User: The target is the lactose-specific EIIA component of the bacterial phosphotransferase system, and the binder is a nanobody. Where do they meet?

Target sequence: MESIEKAAFQIISSAGDALSMMFEALKLSRNGNFDDAEELIKKSDSLLLEAHKAQTTLIIEESQGNKSEYSILMVHAQDHIMNAMLAKPLISELINLYRMIYQK

Starting nanobody, numbered sequentially along its chain: QLQLVESGGGLVQAGGSMRLSCAASGSGPLRNMGWHRQAPGKQRELVAAIYRVLTLYDDSVKGRFTISRDNTKNTVYLQMNSLKVEDTAVYYCARFSSASIFDADYWGQGTQVTVSS

Backbone model:
């Protein structure tokens, strides 16, 4: 109850906030505020690192023969990490597109 | 800056119910929010946390306490039912650091909950 539930909650909240920050950075870039957007992207990267660390702890425990009682909660946590990891390069390219638009 | 103000504490008899509120004001996202408590002579401990629709409860309060939030009012609630004397503590509203649910970026001033037998 303490380790698995806490890890899933940590993953979901850290990855979720990272994704939200990436979308906010995209919004700032649409309005030309590229310096503020870059700061949010850096913060989102830190949040993704924390989510990955929590996931790595669970992977190591499983590889040592500790079967986890995985549930829809844990699948949901993994989905959040994957969504944020996919969004990162996509949003980076969209921000770059906005930079090109503002340069013309 | 984000400011958190708790209300709703007081004296209640064992078996009773009480609802705590945490109003958030100022700038900043609410992110993952929750309630901690500190009983006399004990360390502060997590009671419940909420992130969007996801909730987490300490085992000692599962089934008795319910955390919820109303984003239109920027308010987080803790409904406490079937209260026990061991629930006596100062209850703190907190916004958690995204890096750890045990590290809060912001704390409220706390509200005393006293459960008498």
């Amino acid at each position: 109850m303490e380790s698995i539930e806490k890890a899933a909650f940590q993953i979901i909240s850290s990855a979720g906030d990272a994704l939200s920050m990436m979308f906010e950075a995209l919004k700032l870039s649409r309005n030309g505020n590229f310096d503020d957007a870059e700061e949010l992207i850096k913060k989102s990267d830190s949040l993704l690192l924390e989510a990955h660390k929590a996931q790595t702890t669970l992977i190591i425990e499983e590889s040592q023969g500790n079967k986890s009682e995985y549930s829809i909660l844990m699948v949901h946590a993994q989905d959040h990490i994957m969504n944020a990891m996919l969004a990162k390069p996509l949003i980076s390219e969209l921000i770059n597109l906005y930079r090109m638009i503002y340069q013309k | 800056q984000l400011q958190l103000v708790e209300s709703g504490g007081g004296l209640v008899q064992a078996g009773g119910s009480m609802r705590l509120s945490c109003a958030a004001s100022g700038s900043g996202p609410l992110r993952n929010m929750g309630w901690h408590r500190q009983a006399p002579g004990k360390q502060r401990e997590l009671v419940a946390a909420i992130y969007r629709v996801l909730t987490l409860y300490d085992d000692s309060v599962k089934g008795r306490f319910t955390i919820s939030r109303d984003n239109t009012k920027n308010t987080v609630y803790l409904q406490m039912n079937s209260l026990k004397v061991e629930d006596t503590a100062v209850y703190y509203c907190a916004r958690f650091s995204s890096a750890s649910i045990f590290d809060a970026d912001y704390w409220g001033q706390g509200t005393q909950v006293t459960v008498s037998s």

Expert: The site is a helical surface, mainly from target Glu5 to Met21. The nanobody's CDR2 loop gathers around target Phe9, CDR3 lies along Lys6, Gln10 and Ser14, and CDR1 reaches Asp17. All structures and binding outcomes here are computed, not measured. Each variant is compared with the working design, the best one so far.

User: How does Y51L affect recognition of the target?

Expert: Predicted recognition suffers badly. Binder Tyr51, in CDR2, rests against target Phe9, Ile12, Ser13 and Gly16, and hydrogen-bonds to both the side chain and backbone of Asp17. The leucine variant has no reliable modelled pose, plausibly because it lacks the ring and hydroxyl that make those contacts.

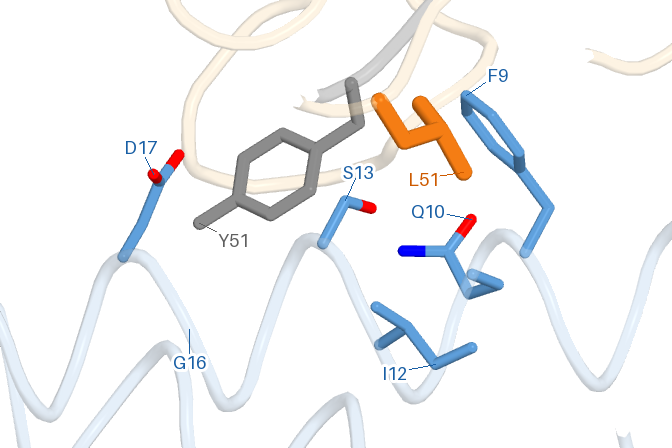
Y51L laid onto the earlier design's pose, with the old side chain gray, the new one orange, and target residues including Phe9 and Asp17 blue. In every panel, a dashed line is a polar contact in that particular model; some don't hold up in repeat predictions, and the text doesn't count them.

User: Is the binder worse after L54V?

Expert: No, it is predicted to bind about the same. In CDR2, Leu54 touches target Phe9, Ile12 and Leu73. The shorter valine keeps Phe9 and Ile12, suggesting that the Leu73 contact matters little. The working design retains leucine.

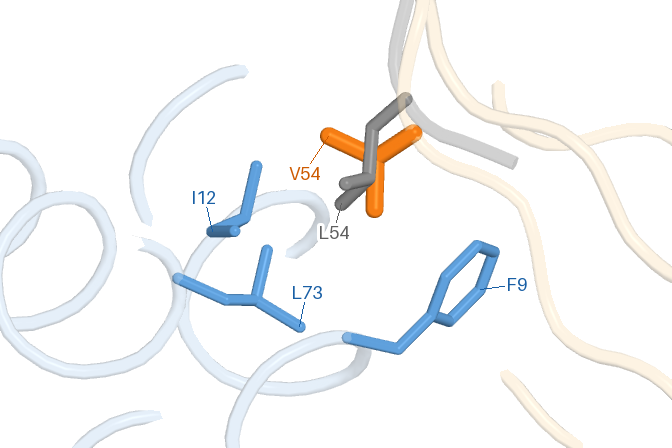
L54V beside target Phe9, Ile12 and Leu73.

User: After L54V/L56R, how well does it bind?

Expert: Probably far less well. Binder Leu56, also in CDR2, lies against target Glu5 and Phe9, and with both leucines replaced the nanobody cannot be placed with confidence. Since L54V alone is tolerated, arginine is the likely cause, perhaps because its charge sits poorly beside the target's aromatic ring.

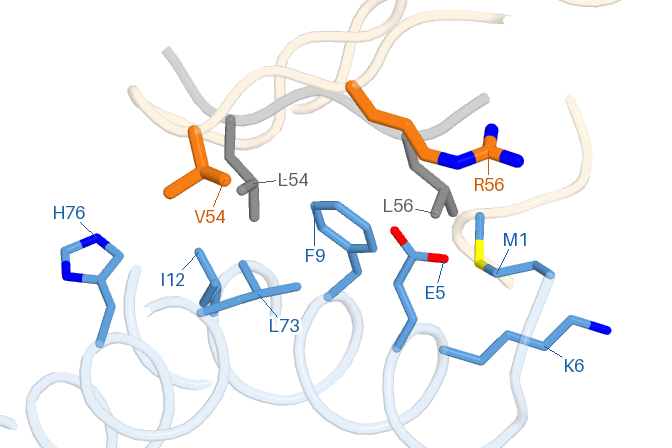
L54V/L56R with target Glu5, Lys6, Phe9 and Ile12.

User: Does the L56E variant hold the target more tightly?

Expert: Seemingly not; its predicted grip loosens sharply, and no dependable pose emerges. Glutamate would put a negative charge where leucine meets target Glu5 and Phe9. Repulsion from Glu5 may contribute, but the poor result with arginine suggests that losing nonpolar cover for Phe9 is the shared problem.

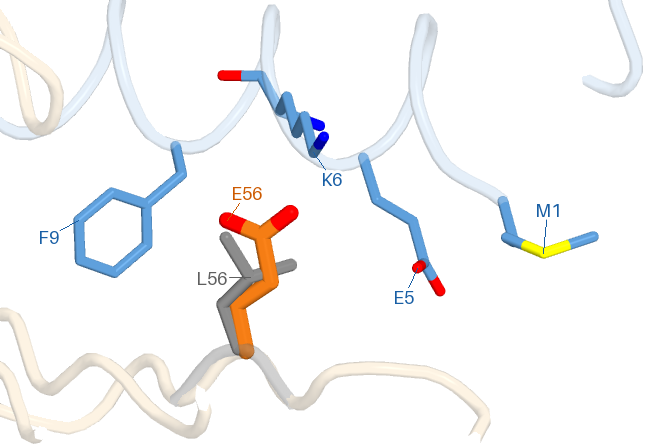
L56E laid onto the earlier design's pose, near target Glu5, Lys6 and Phe9.

User: Can you help me understand what N32V does to recognition?

Expert: Recognition is predicted to improve. Binder Asn32, in CDR1, only grazes target Phe9 and Ser13, whereas valine settles against Phe9. A small hydrophobic side chain probably suits that ring better than a polar amide does. N32V enters the working design.

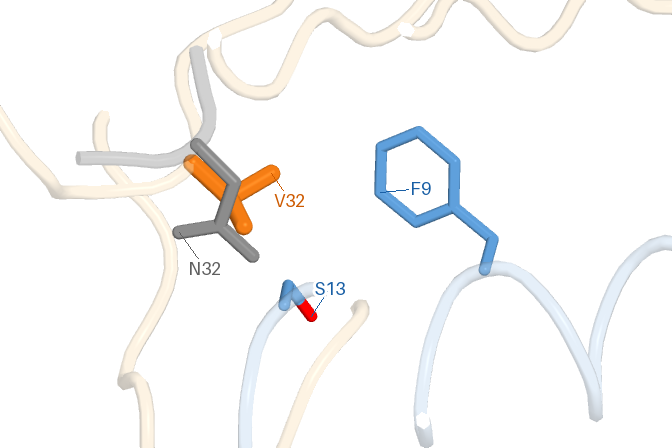
N32V beside target Phe9 and Ser13.

User: Does I101V make it a worse binder than this working design?

Expert: No, computed binding is about the same. Binder Ile101, in CDR3, contacts target Phe9, and valine preserves that contact with one carbon fewer. The edit is not adopted.

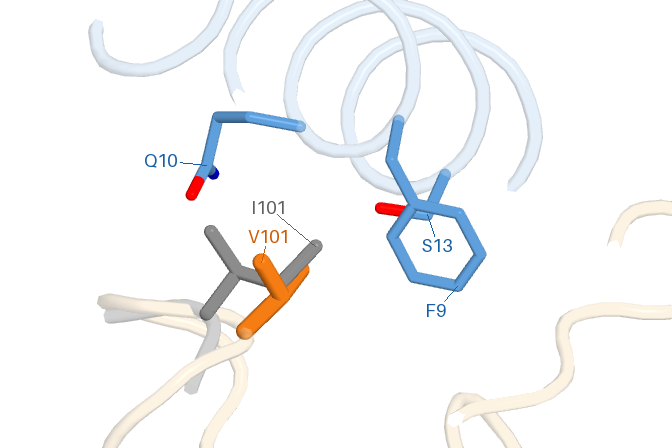
I101V with target Phe9, Gln10 and Ser13.

User: How well does it bind after V53G/F102D?

Expert: Better than before, according to the prediction. In CDR3, Phe102 leans on target Lys6, and aspartate turns that contact into a salt bridge. Binder Leu56 and Ile101 also gain contact with Lys6. Position 53, in CDR2, has no consistent target contact as either valine or glycine. The charge pairing is an appealing explanation, but glycine could alter the loop's flexibility, and neither edit appears alone. Both are carried forward.

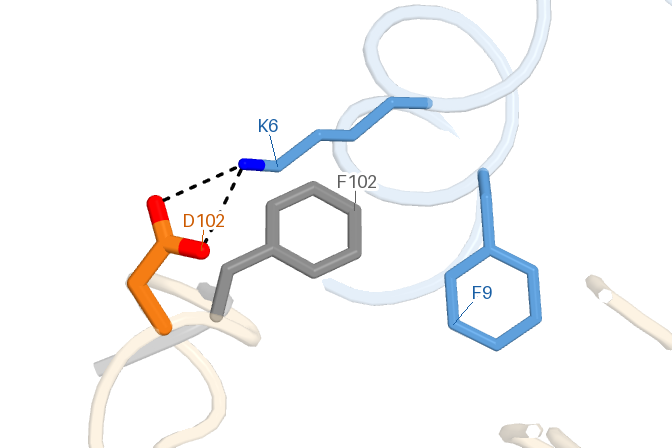
F102D beside target Lys6 and Phe9.

User: Does Y51I tighten its hold?

Expert: Apparently not; the modelled hold is far weaker. Binder Tyr51 spans the target helix from Phe9 to Asp17, while the isoleucine variant finds no convincing placement. A short, branched hydrocarbon probably cannot cover that distance, and it has no hydroxyl to offer Asp17.

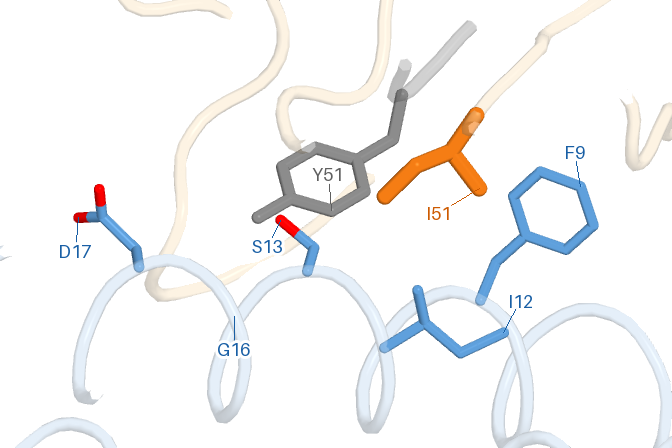
Y51I with target Phe9, Ile12, Ser13, Gly16 and Asp17.

User: What is the effect of A99E on recognition?

Expert: Predicted recognition is essentially unchanged. Binder Ala99, in CDR3, merely brushes target Gln10, Ser14, Leu47 and Glu50, and glutamate only skims Gln10 and Leu47. This loosely engaged position seems to accept a charge without profiting from it. Alanine stays.

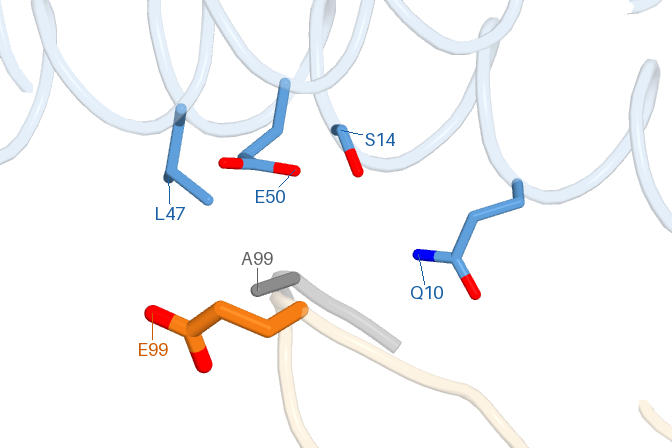
A99E near target Gln10, Ser14, Leu47 and Glu50.

User: Is the binder worse with I101V, now that the working design includes V53G/F102D?

Expert: No, it is predicted to bind better, and the edit is kept. Like isoleucine, valine contacts target Lys6, Phe9 and Gln10, and its backbone now hydrogen-bonds to Gln10. Binder Ser98 gains backbone hydrogen bonds with target Ser13 and Ser14, although binder Leu46, Leu56 and Asp59 lose their contacts with target Met1. The smaller side chain may let CDR3 seat more closely. Since the same edit is neutral in the earlier design, its value appears to depend on its surroundings.

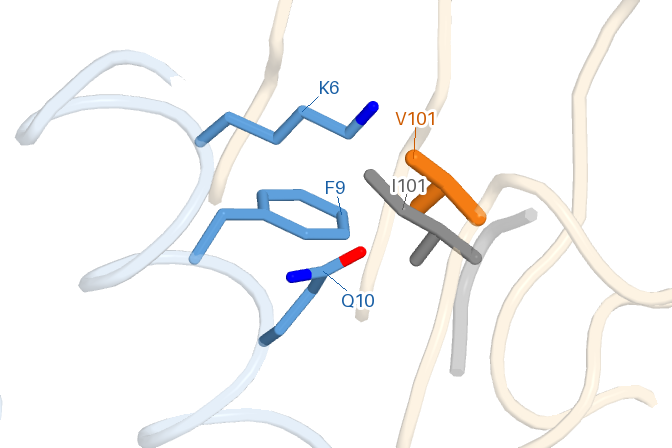
I101V with target Lys6, Phe9 and Gln10.

User: After L56Y, how well does the nanobody bind?

Expert: It is expected to bind less well. Tyrosine meets target Glu5, Lys6 and Phe9, just as leucine does. Elsewhere, however, binder Tyr51 loses its packing against target Asp17, and binder Ser98 loses its newly gained backbone bonds. The bulkier ring may nudge the nanobody out of register.

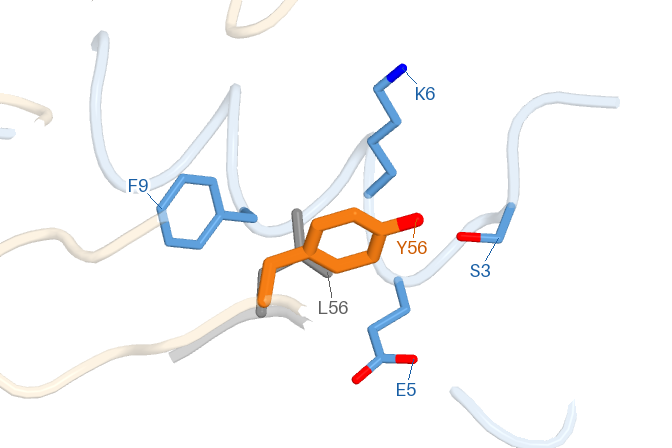
L56Y beside target Glu5, Lys6 and Phe9.

User: Does the Y51M variant grip more tightly?

Expert: Seemingly not; the computed grip is much looser. Methionine retains target Phe9, Ile12 and Ser13 but gives up Gly16 and Asp17, including the hydrogen bonds. Binder Arg52 also loses target Ser20, and binder Leu54 loses target Ile12. A salt bridge gained between binder Arg31 and target Asp17 does not compensate. Together with leucine and isoleucine, this suggests that hydrophobicity alone is insufficient at position 51.

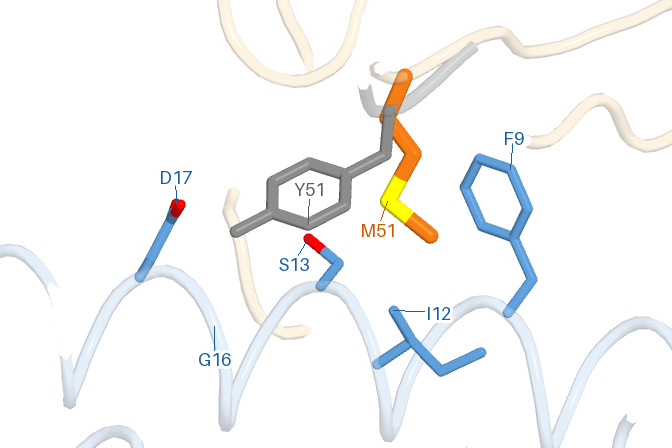
Y51M with target Phe9, Ile12, Ser13, Gly16 and Asp17.

User: I wonder how R31K affects recognition.

Expert: It looks essentially the same in the prediction. Binder Arg31, in CDR1, rests against target Asp17, while lysine makes only glancing contact with Asp17 and Met21. Either that packing contributes little or keeping the positive charge is enough. Arginine remains.

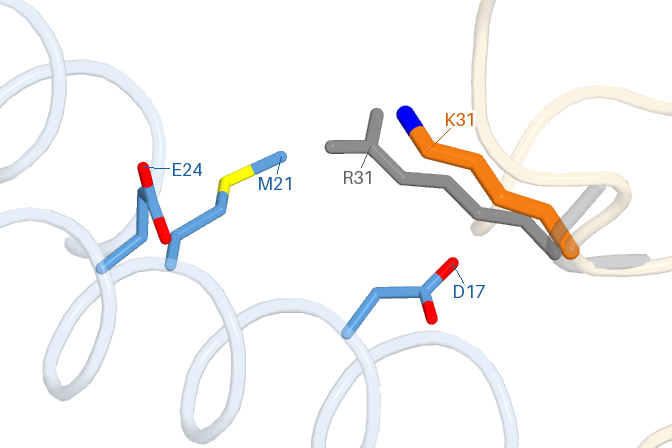
R31K near target Asp17, Met21 and Glu24.

User: Is R52Y a worse binder than the working design?

Expert: No, its predicted binding is similar. Binder Arg52, in CDR2, hydrogen-bonds to target Ser20, and tyrosine finds no lasting partner. The bond may be worth little because water can satisfy both groups instead. The edit is not kept.

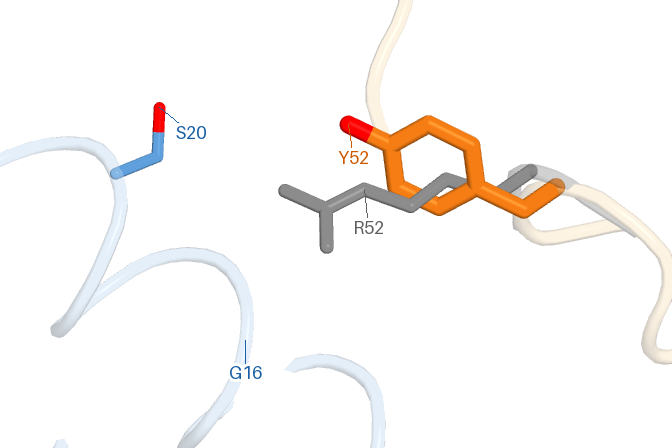
R52Y near target Gly16 and Ser20.

User: How well does it bind with L56T?

Expert: Less well than before, the prediction suggests. Threonine still touches target Phe9 but loses leucine's contacts with Glu5 and Lys6, although binder Leu46 picks up Lys6. Shorter and more polar, threonine probably covers this patch less effectively.

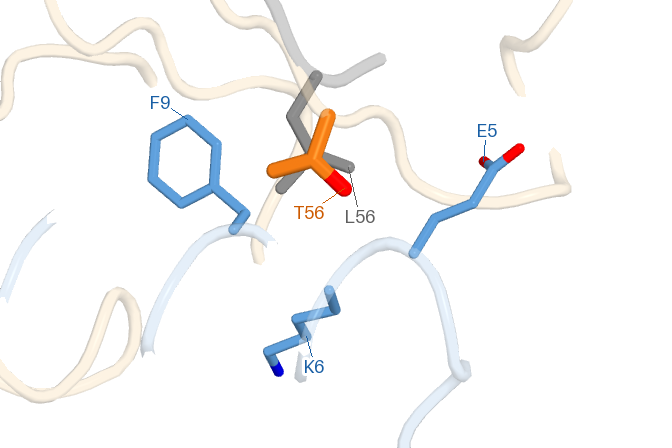
L56T beside target Glu5, Lys6 and Phe9.

User: Does R52F hold on more tightly?

Expert: Seemingly not; its modelled grip stays similar. Phenylalanine loses arginine's hydrogen bond to target Ser20 and makes no persistent contact, while binder Arg31 gains a salt bridge to target Asp17. Neither aromatic replacement appears to find a useful surface, and Arg52 stays.

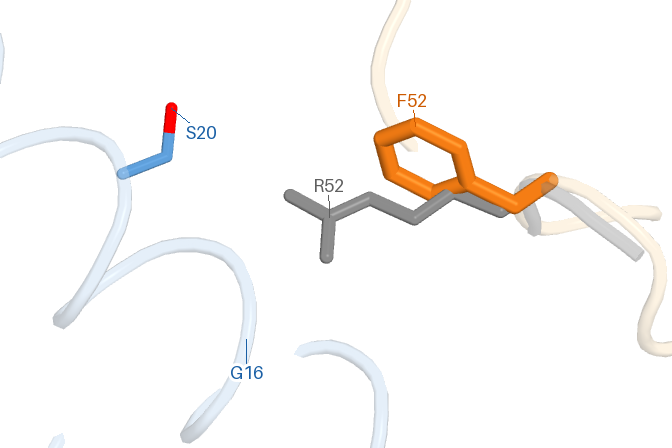
R52F near target Gly16 and Ser20.

User: What does V101H do to recognition?

Expert: Predicted recognition suffers. Binder Val101 fits against target Lys6, Phe9 and Gln10, with a backbone hydrogen bond to Gln10, whereas histidine only brushes Gln10, Ser13 and Ser14. Binder Ser98 also loses its backbone bonds to target Ser13 and Ser14. The larger, polar ring probably unseats this stretch of CDR3.

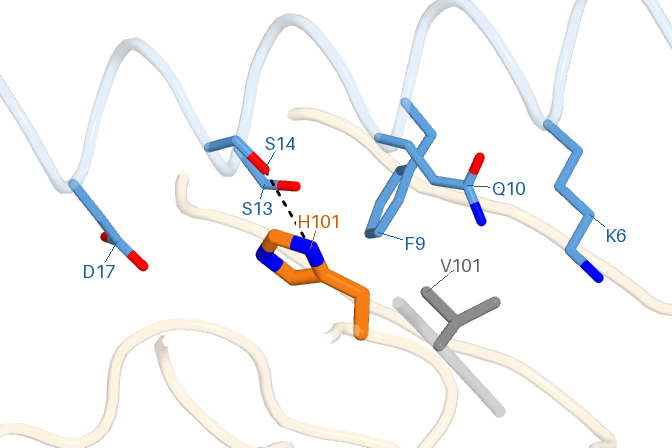
V101H with target Lys6, Phe9, Gln10, Ser13 and Ser14.

User: Is the binder any worse after I50L?

Expert: No, it is expected to bind about equally well. At this CDR2 position both side chains make only faint contact with target Phe9, so moving the branch point seems to matter little. Isoleucine is retained.

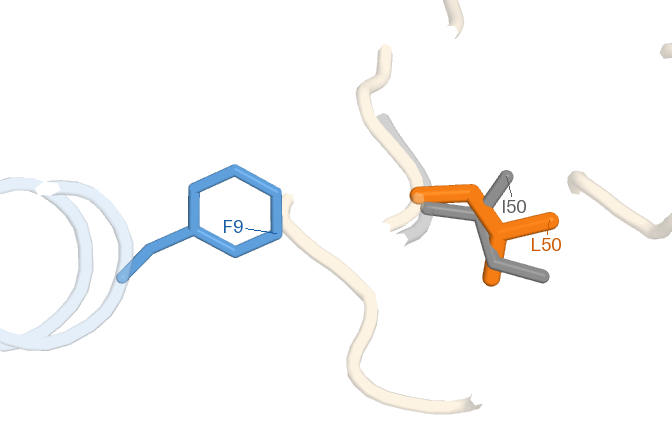
I50L near target Phe9.

User: And after T55V, how well does it bind?

Expert: About as well as before, by prediction. Valine replaces the hydroxyl of CDR2's Thr55 with a methyl group, but either residue just skims target Phe9. Extra hydrophobicity presumably earns little without closer contact, and threonine stays.

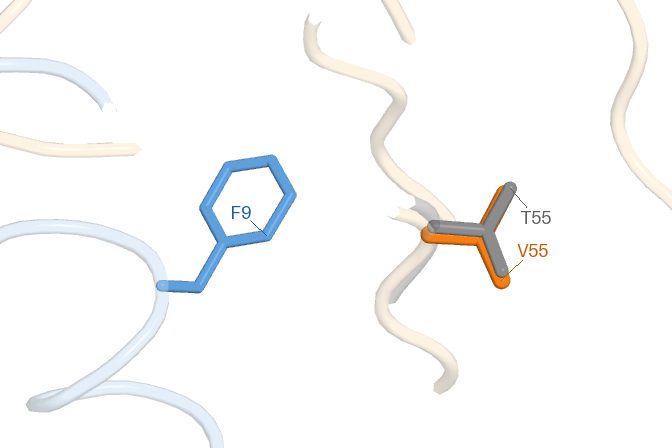
T55V near target Phe9.

User: Which design comes out best overall?

Expert: The one carrying N32V/V53G/I101V/F102D. It is predicted to bind far better than the starting nanobody, with moderate confidence in the modelled interface.

Final sequence: QLQLVESGGGLVQAGGSMRLSCAASGSGPLRVMGWHRQAPGKQRELVAAIYRGLTLYDDSVKGRFTISRDNTKNTVYLQMNSLKVEDTAVYYCARFSSASVDDADYWGQGTQVTVSS

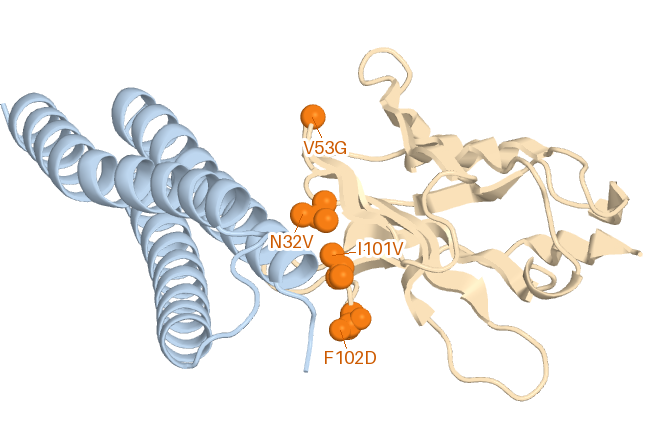
The whole final complex, with the target pale blue, the binder pale orange and the side chains that differ from the start as orange spheres.

User: What does this target want from a binder?

Expert: The predictions favor a close-fitting hydrophobic surround for target Phe9, supplied by binder Val32, Ala49, Tyr51, Leu54, Leu56 and Val101. Tyr51 also reaches target Asp17 with hydrogen bonds, and leucine, isoleucine and methionine all fall far short of it. Binder position 56 favors leucine over charged, bulkier or small polar side chains. Position 101 favors a compact aliphatic residue, with valine best in the final setting, where the backbone of binder Ser98 bonds to target Ser13 and Ser14.

Around that core, the favored design pairs charges: binder Asp102 with target Lys6, and binder framework residue Lys62 with target Glu5. The benefit of Asp102, however, cannot be separated from that of Gly53. Binder positions 31, 50, 52, 54, 55 and 99 tolerate the edits tried without predicted gain. Above all, the predictions argue against replacing the binder's Tyr51, putting a charge at position 56, or crowding CDR3 with a polar ring at position 101.